Engineer: The target is human SET domain-containing protein 9 (SETD9).

Target sequence: MPGRLLRGLWQRWRRYKYRFVPWIALNLSHNPRTLRYVPEESKDKVISDEDVLGTLLKVFQALFLNDFNKQSEILSMLPESVKSKYQDLLAVEHQGVKLLENRHQQQSTFKPEEILYKTLGFSVAQATSSLISAGKGVFVTKGLVPKGAVVSMYPGTVYQKYEPIFFQSIGNPFIFRCLDGVLIDGNDKGISKVVYRSCNGRDRLGPLKMSDSTWLTSEIHNPLAVGQYVNNCSNDRAANVCYQEFDVPAVFPIELKQYLPNIAYSYDKQSPLRCVVLVALRDINQGEELFSNYYTIVS

Starting minibinder: KVRITIEGSGVDGKALLKITQIIDRAIQIAQSLGGEVVIELRYSGKTFTVKITVEGLSEEDAERFAEQIRKIAEQLGVKVEVTIE

Analyst: All structures and effects on binding here are computed predictions, not measurements.

Engineer: What does G10I do? This binder loop glycine has no consistent contact with the target.

Analyst: No change in binding is predicted, so G10 stays. The isoleucine cannot be placed reliably, which leaves no contacts to interpret.

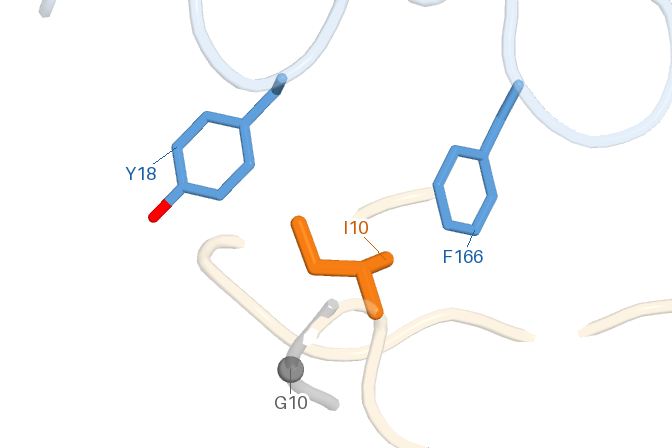
G10I near target Y18 and F166, with the old side chain gray, the new one orange and target residues blue. Only one of the repeated predictions is pictured each time, with dashes for its possible hydrogen bonds; the discussion ignores those that don't recur across predictions.

Engineer: And V38E, on the binder's second strand, where valine only grazes target S198?

Analyst: It performs about the same in silico and is not kept. The glutamate's placement is uncertain, but the valine probably had little to lose.

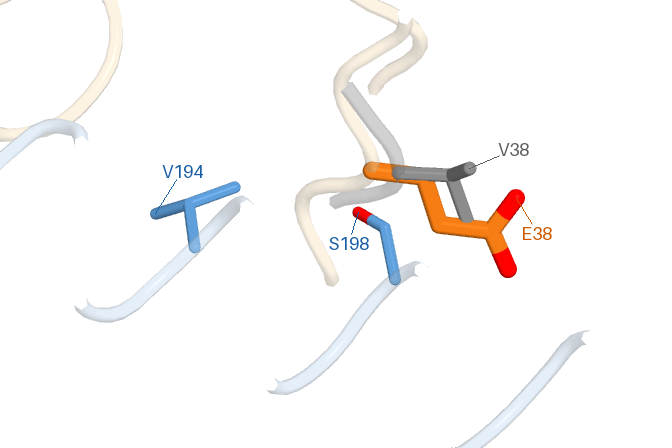
V38E with target V194 and S198.

Engineer: L16, in the binder's first helix, rests against target F167. What happens with L16D?

Analyst: Predicted binding holds level, and the start remains the best design so far. Aspartate still touches F167, while adding a hydrogen bond to target S29 and a salt bridge to target R33. Binder V11 also gains contact with target A25, L28 and S29. These additions may offset the loss of a hydrophobic side chain.

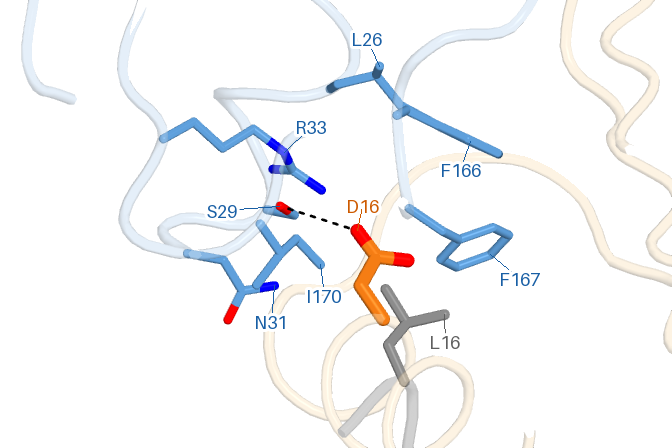
L16D with target S29, R33 and F167 among its neighbors.

Engineer: What about L16I, replacing that same leucine beside target F167?

Analyst: That is a predicted gain, and it is carried forward. Isoleucine meets target L26 and F166 as well as F167. It is similarly hydrophobic but branches closer to the backbone, a shape that may fit this nonpolar patch better.

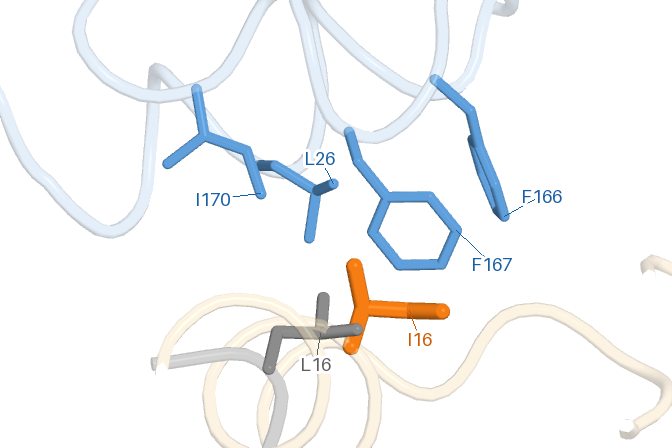
L16I with target L26, F166, F167 and I170.

Engineer: Binder Y43, on the second strand, lies against target P164 and F166, and hydrogen-bonds to target Q168 and the F166 backbone. How does Y43K fare?

Analyst: It underperforms in silico, so tyrosine stays. Lysine keeps the packing but loses the hydrogen bonds, and new contacts elsewhere with target W23 and I24 do not make up the difference. The site seems to suit a rigid ring that both packs and positions a polar group.

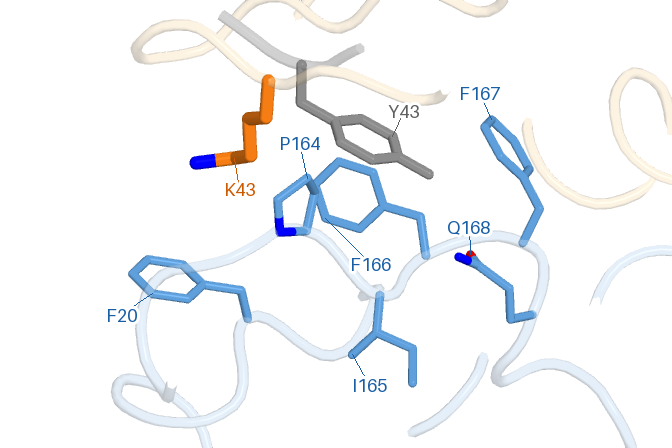
Y43K with target residues including P164, F166 and Q168.

Engineer: Binder T20, in the first helix, touches target I170. What does T20Q do?

Analyst: It is expected to make little difference and is set aside. Glutamine touches the same I170 and forms no hydrogen bond to the target, so its extra length apparently adds little. Binder I16 picks up target Y16 without evident benefit.

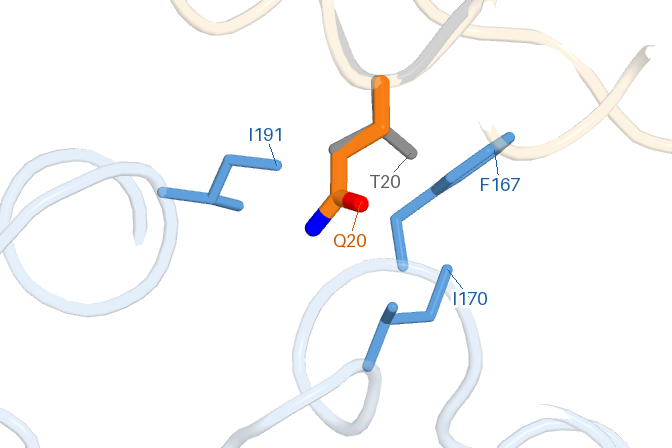
T20Q near target F167, I170 and I191, with the old binder overlaid on the new pose.

Engineer: And T20R, again replacing the threonine against target I170?

Analyst: This variant is expected to be a much stronger binder and becomes the best design so far. Arginine lies along target I170 and I191 and hydrogen-bonds to the backbone of target F167 and I170. Binder L17 also gains target L26, and binder I39 gains target I191. Arginine's long stem probably covers the hydrophobic surface while its tip donates hydrogen bonds to backbone carbonyls, a combination glutamine does not achieve.

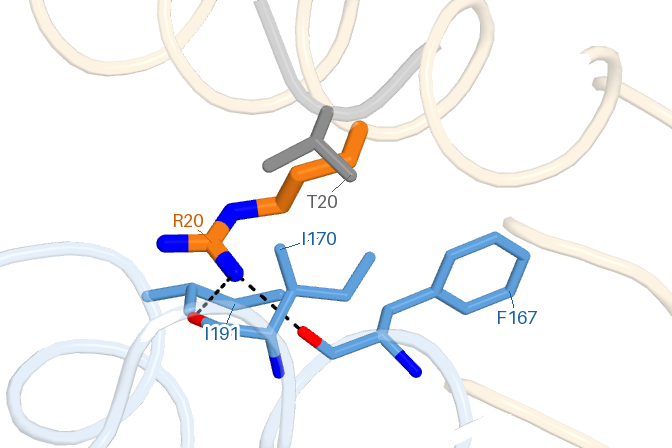
T20R with target F167, I170 and I191.

Engineer: How about Q31D with K46F? Binder Q31, in the first helix, brushes target V194, and binder K46, in a loop, brushes target Y18.

Analyst: The pair is predicted to be neutral, and neither mutation is kept. Aspartate finds no lasting partner, while phenylalanine settles against target R14, K17 and Y18. Both could be unimportant, or their effects could cancel.

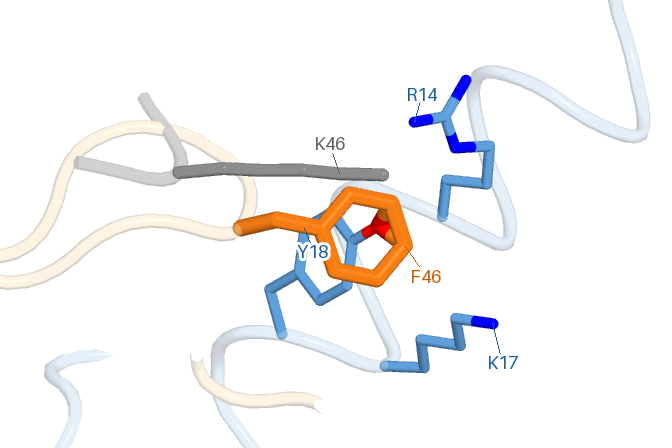
K46F with target R14, K17 and Y18.

Engineer: Binder loop residue V11 sits against target F166. What comes of V11N?

Analyst: It ties in silico, so valine remains. Asparagine hydrogen-bonds to target K17 and Y18, but binder Y43 trades its packing against target P164 and F166 for Y18. Binder K46 also approaches the like-charged target R14. The gains and costs may balance.

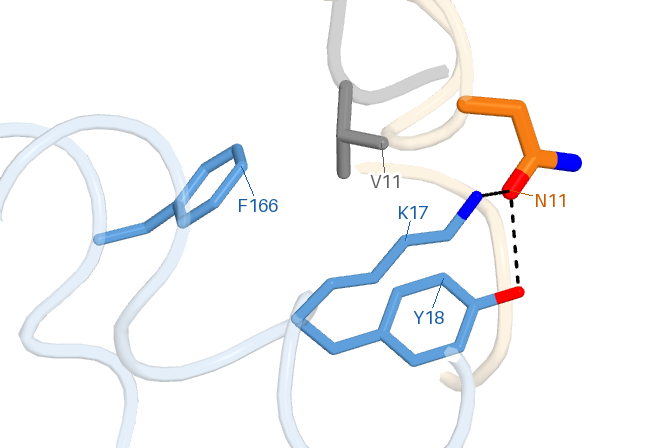
V11N with target K17, Y18 and F166.

Engineer: What about I23F plus F48L? Binder I23, in the first helix, contacts target F167 and I191, and binder F48, on the third strand, also meets F167.

Analyst: That is a large predicted loss, and both original residues stay. Neither new side chain can be placed with confidence. A ring at 23 might crowd the interface, and leucine at 48 might leave a gap, but the blame cannot be assigned to either alone.

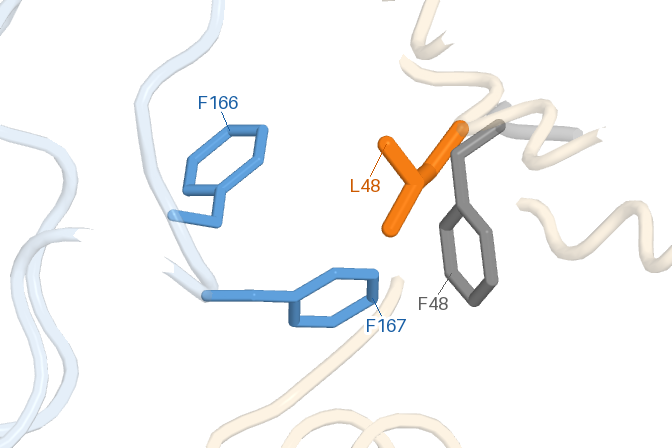
F48L with target F166 and F167.

Engineer: And G13L with Q31E, both in the binder's first helix? The glycine skims target L26, and the glutamine skims target V194.

Analyst: Together they are expected to help slightly, and both are carried forward. Leucine makes only glancing contact with target V21 and A25, while glutamate forms a salt bridge with target R197. Glutamate may reach a charge that the shorter aspartate does not, although no variant isolates its contribution.

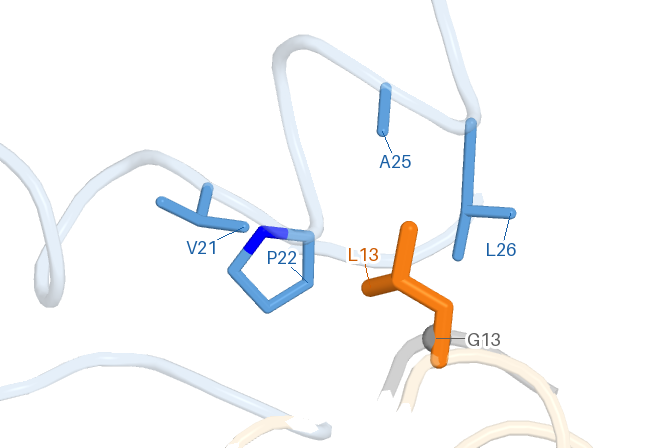
G13L with target V21, P22, A25 and L26.

Engineer: How do L17I and I39W fare together? Binder L17, in the first helix, touches target I170. Binder I39, on the second strand, nestles against target I191, V194 and V195, with a backbone hydrogen bond to target S198.

Analyst: The pair is expected to hurt and is dropped. Binder I17 contacts target L26 instead. Tryptophan keeps the backbone bond but exchanges V194 for target F167. Nearby, binder L41 loses both F167 and its backbone hydrogen bond to target Y265, and binder R20 shifts its packing from I170 to I191. The bulky ring may displace its neighbors, though L17I could also contribute.

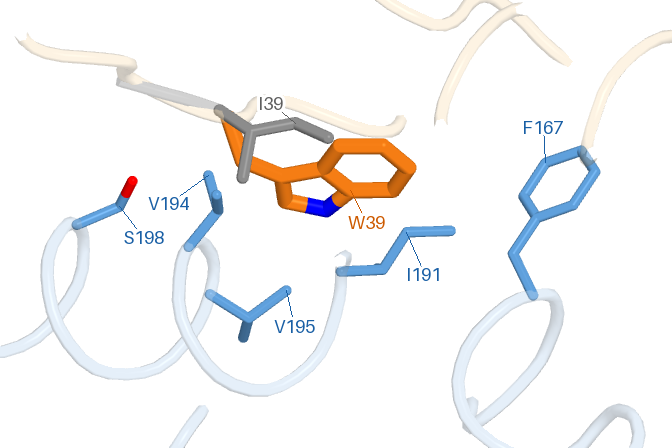
I39W with target F167, I191, V194, V195 and S198.

Engineer: What does K46L do, given that this binder lysine hardly reaches target Y18?

Analyst: Predicted binding is essentially unchanged, so lysine stays. Leucine rests on target V21, binder L13 gains target L9 and R12, and binder K14 hydrogen-bonds to the backbone of target G3. As in the variant containing K46F, extra contacts with the target's N-terminal region seem to count for little.

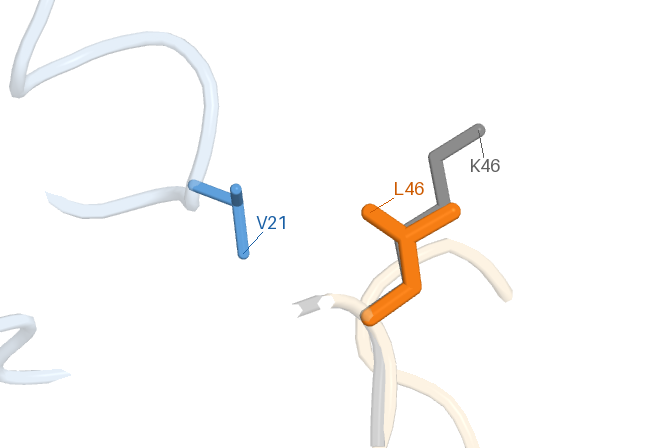
K46L near target V21, with the old binder overlaid on the new pose.

Engineer: And I39T, replacing the binder isoleucine that lies against target I191, V194 and V195?

Analyst: It is expected to be a far weaker binder, so isoleucine is retained. Threonine keeps V194, V195 and the backbone bond to target S198, but loses I191. Binder L17 also loses target I170, and binder L41 loses target F167. A smaller side chain with a hydroxyl probably underfills this hydrophobic site and is costly to strip of water.

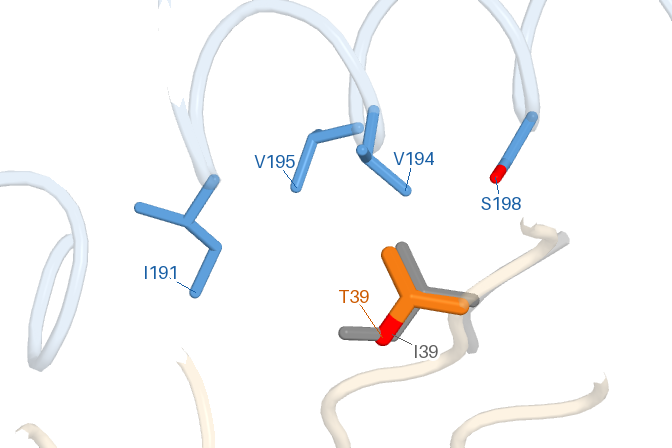
I39T with target I191, V194, V195 and S198.

Engineer: Which design comes out best overall?

Analyst: The one carrying G13L, L16I, T20R and Q31E. It outperforms the start by a wide margin in silico, and its interface is predicted with confidence.

Its sequence is: KVRITIEGSGVDLKAILKIRQIIDRAIQIAESLGGEVVIELRYSGKTFTVKITVEGLSEEDAERFAEQIRKIAEQLGVKVEVTIE

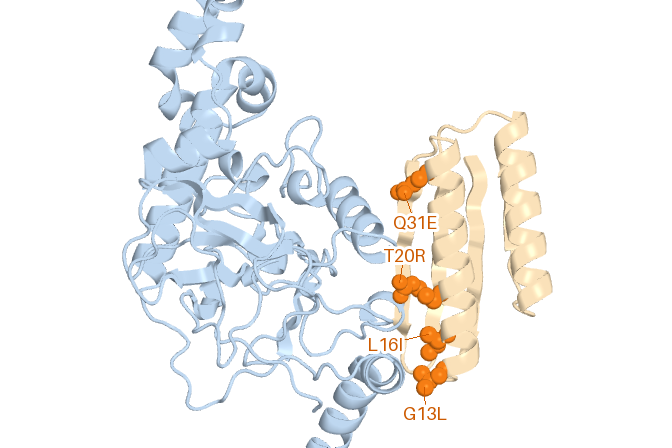
The final complex, with the target pale blue, the binder pale orange and side chains that differ from the start as orange spheres.

Engineer: What does this target want from a binder?

Analyst: The predictions favor closely fitted hydrophobic side chains over two neighboring patches. Binder I16, I19, I23, L41, F48 and V50 surround target F167, while binder I23, I27, V37 and I39 cover the helical surface formed by target I191, V194 and V195. Isoleucine does best among the residues tried at 16 and 39.

They also favor specific polar contacts: arginine at binder position 20 reaching the target backbone, tyrosine at 43 bonding to target Q168, and backbone hydrogen bonds from binder I39 and L41 to target S198 and Y265. Glutamate at 31, facing target R197, may add a little.

They argue against a small polar residue at binder position 39, lysine at 43, and the pairs I23F with F48L and L17I with I39W. New contacts from binder loop positions 11 and 46 bring no predicted gain in these variants, suggesting that fit at the central patches matters more than added contact at the edge.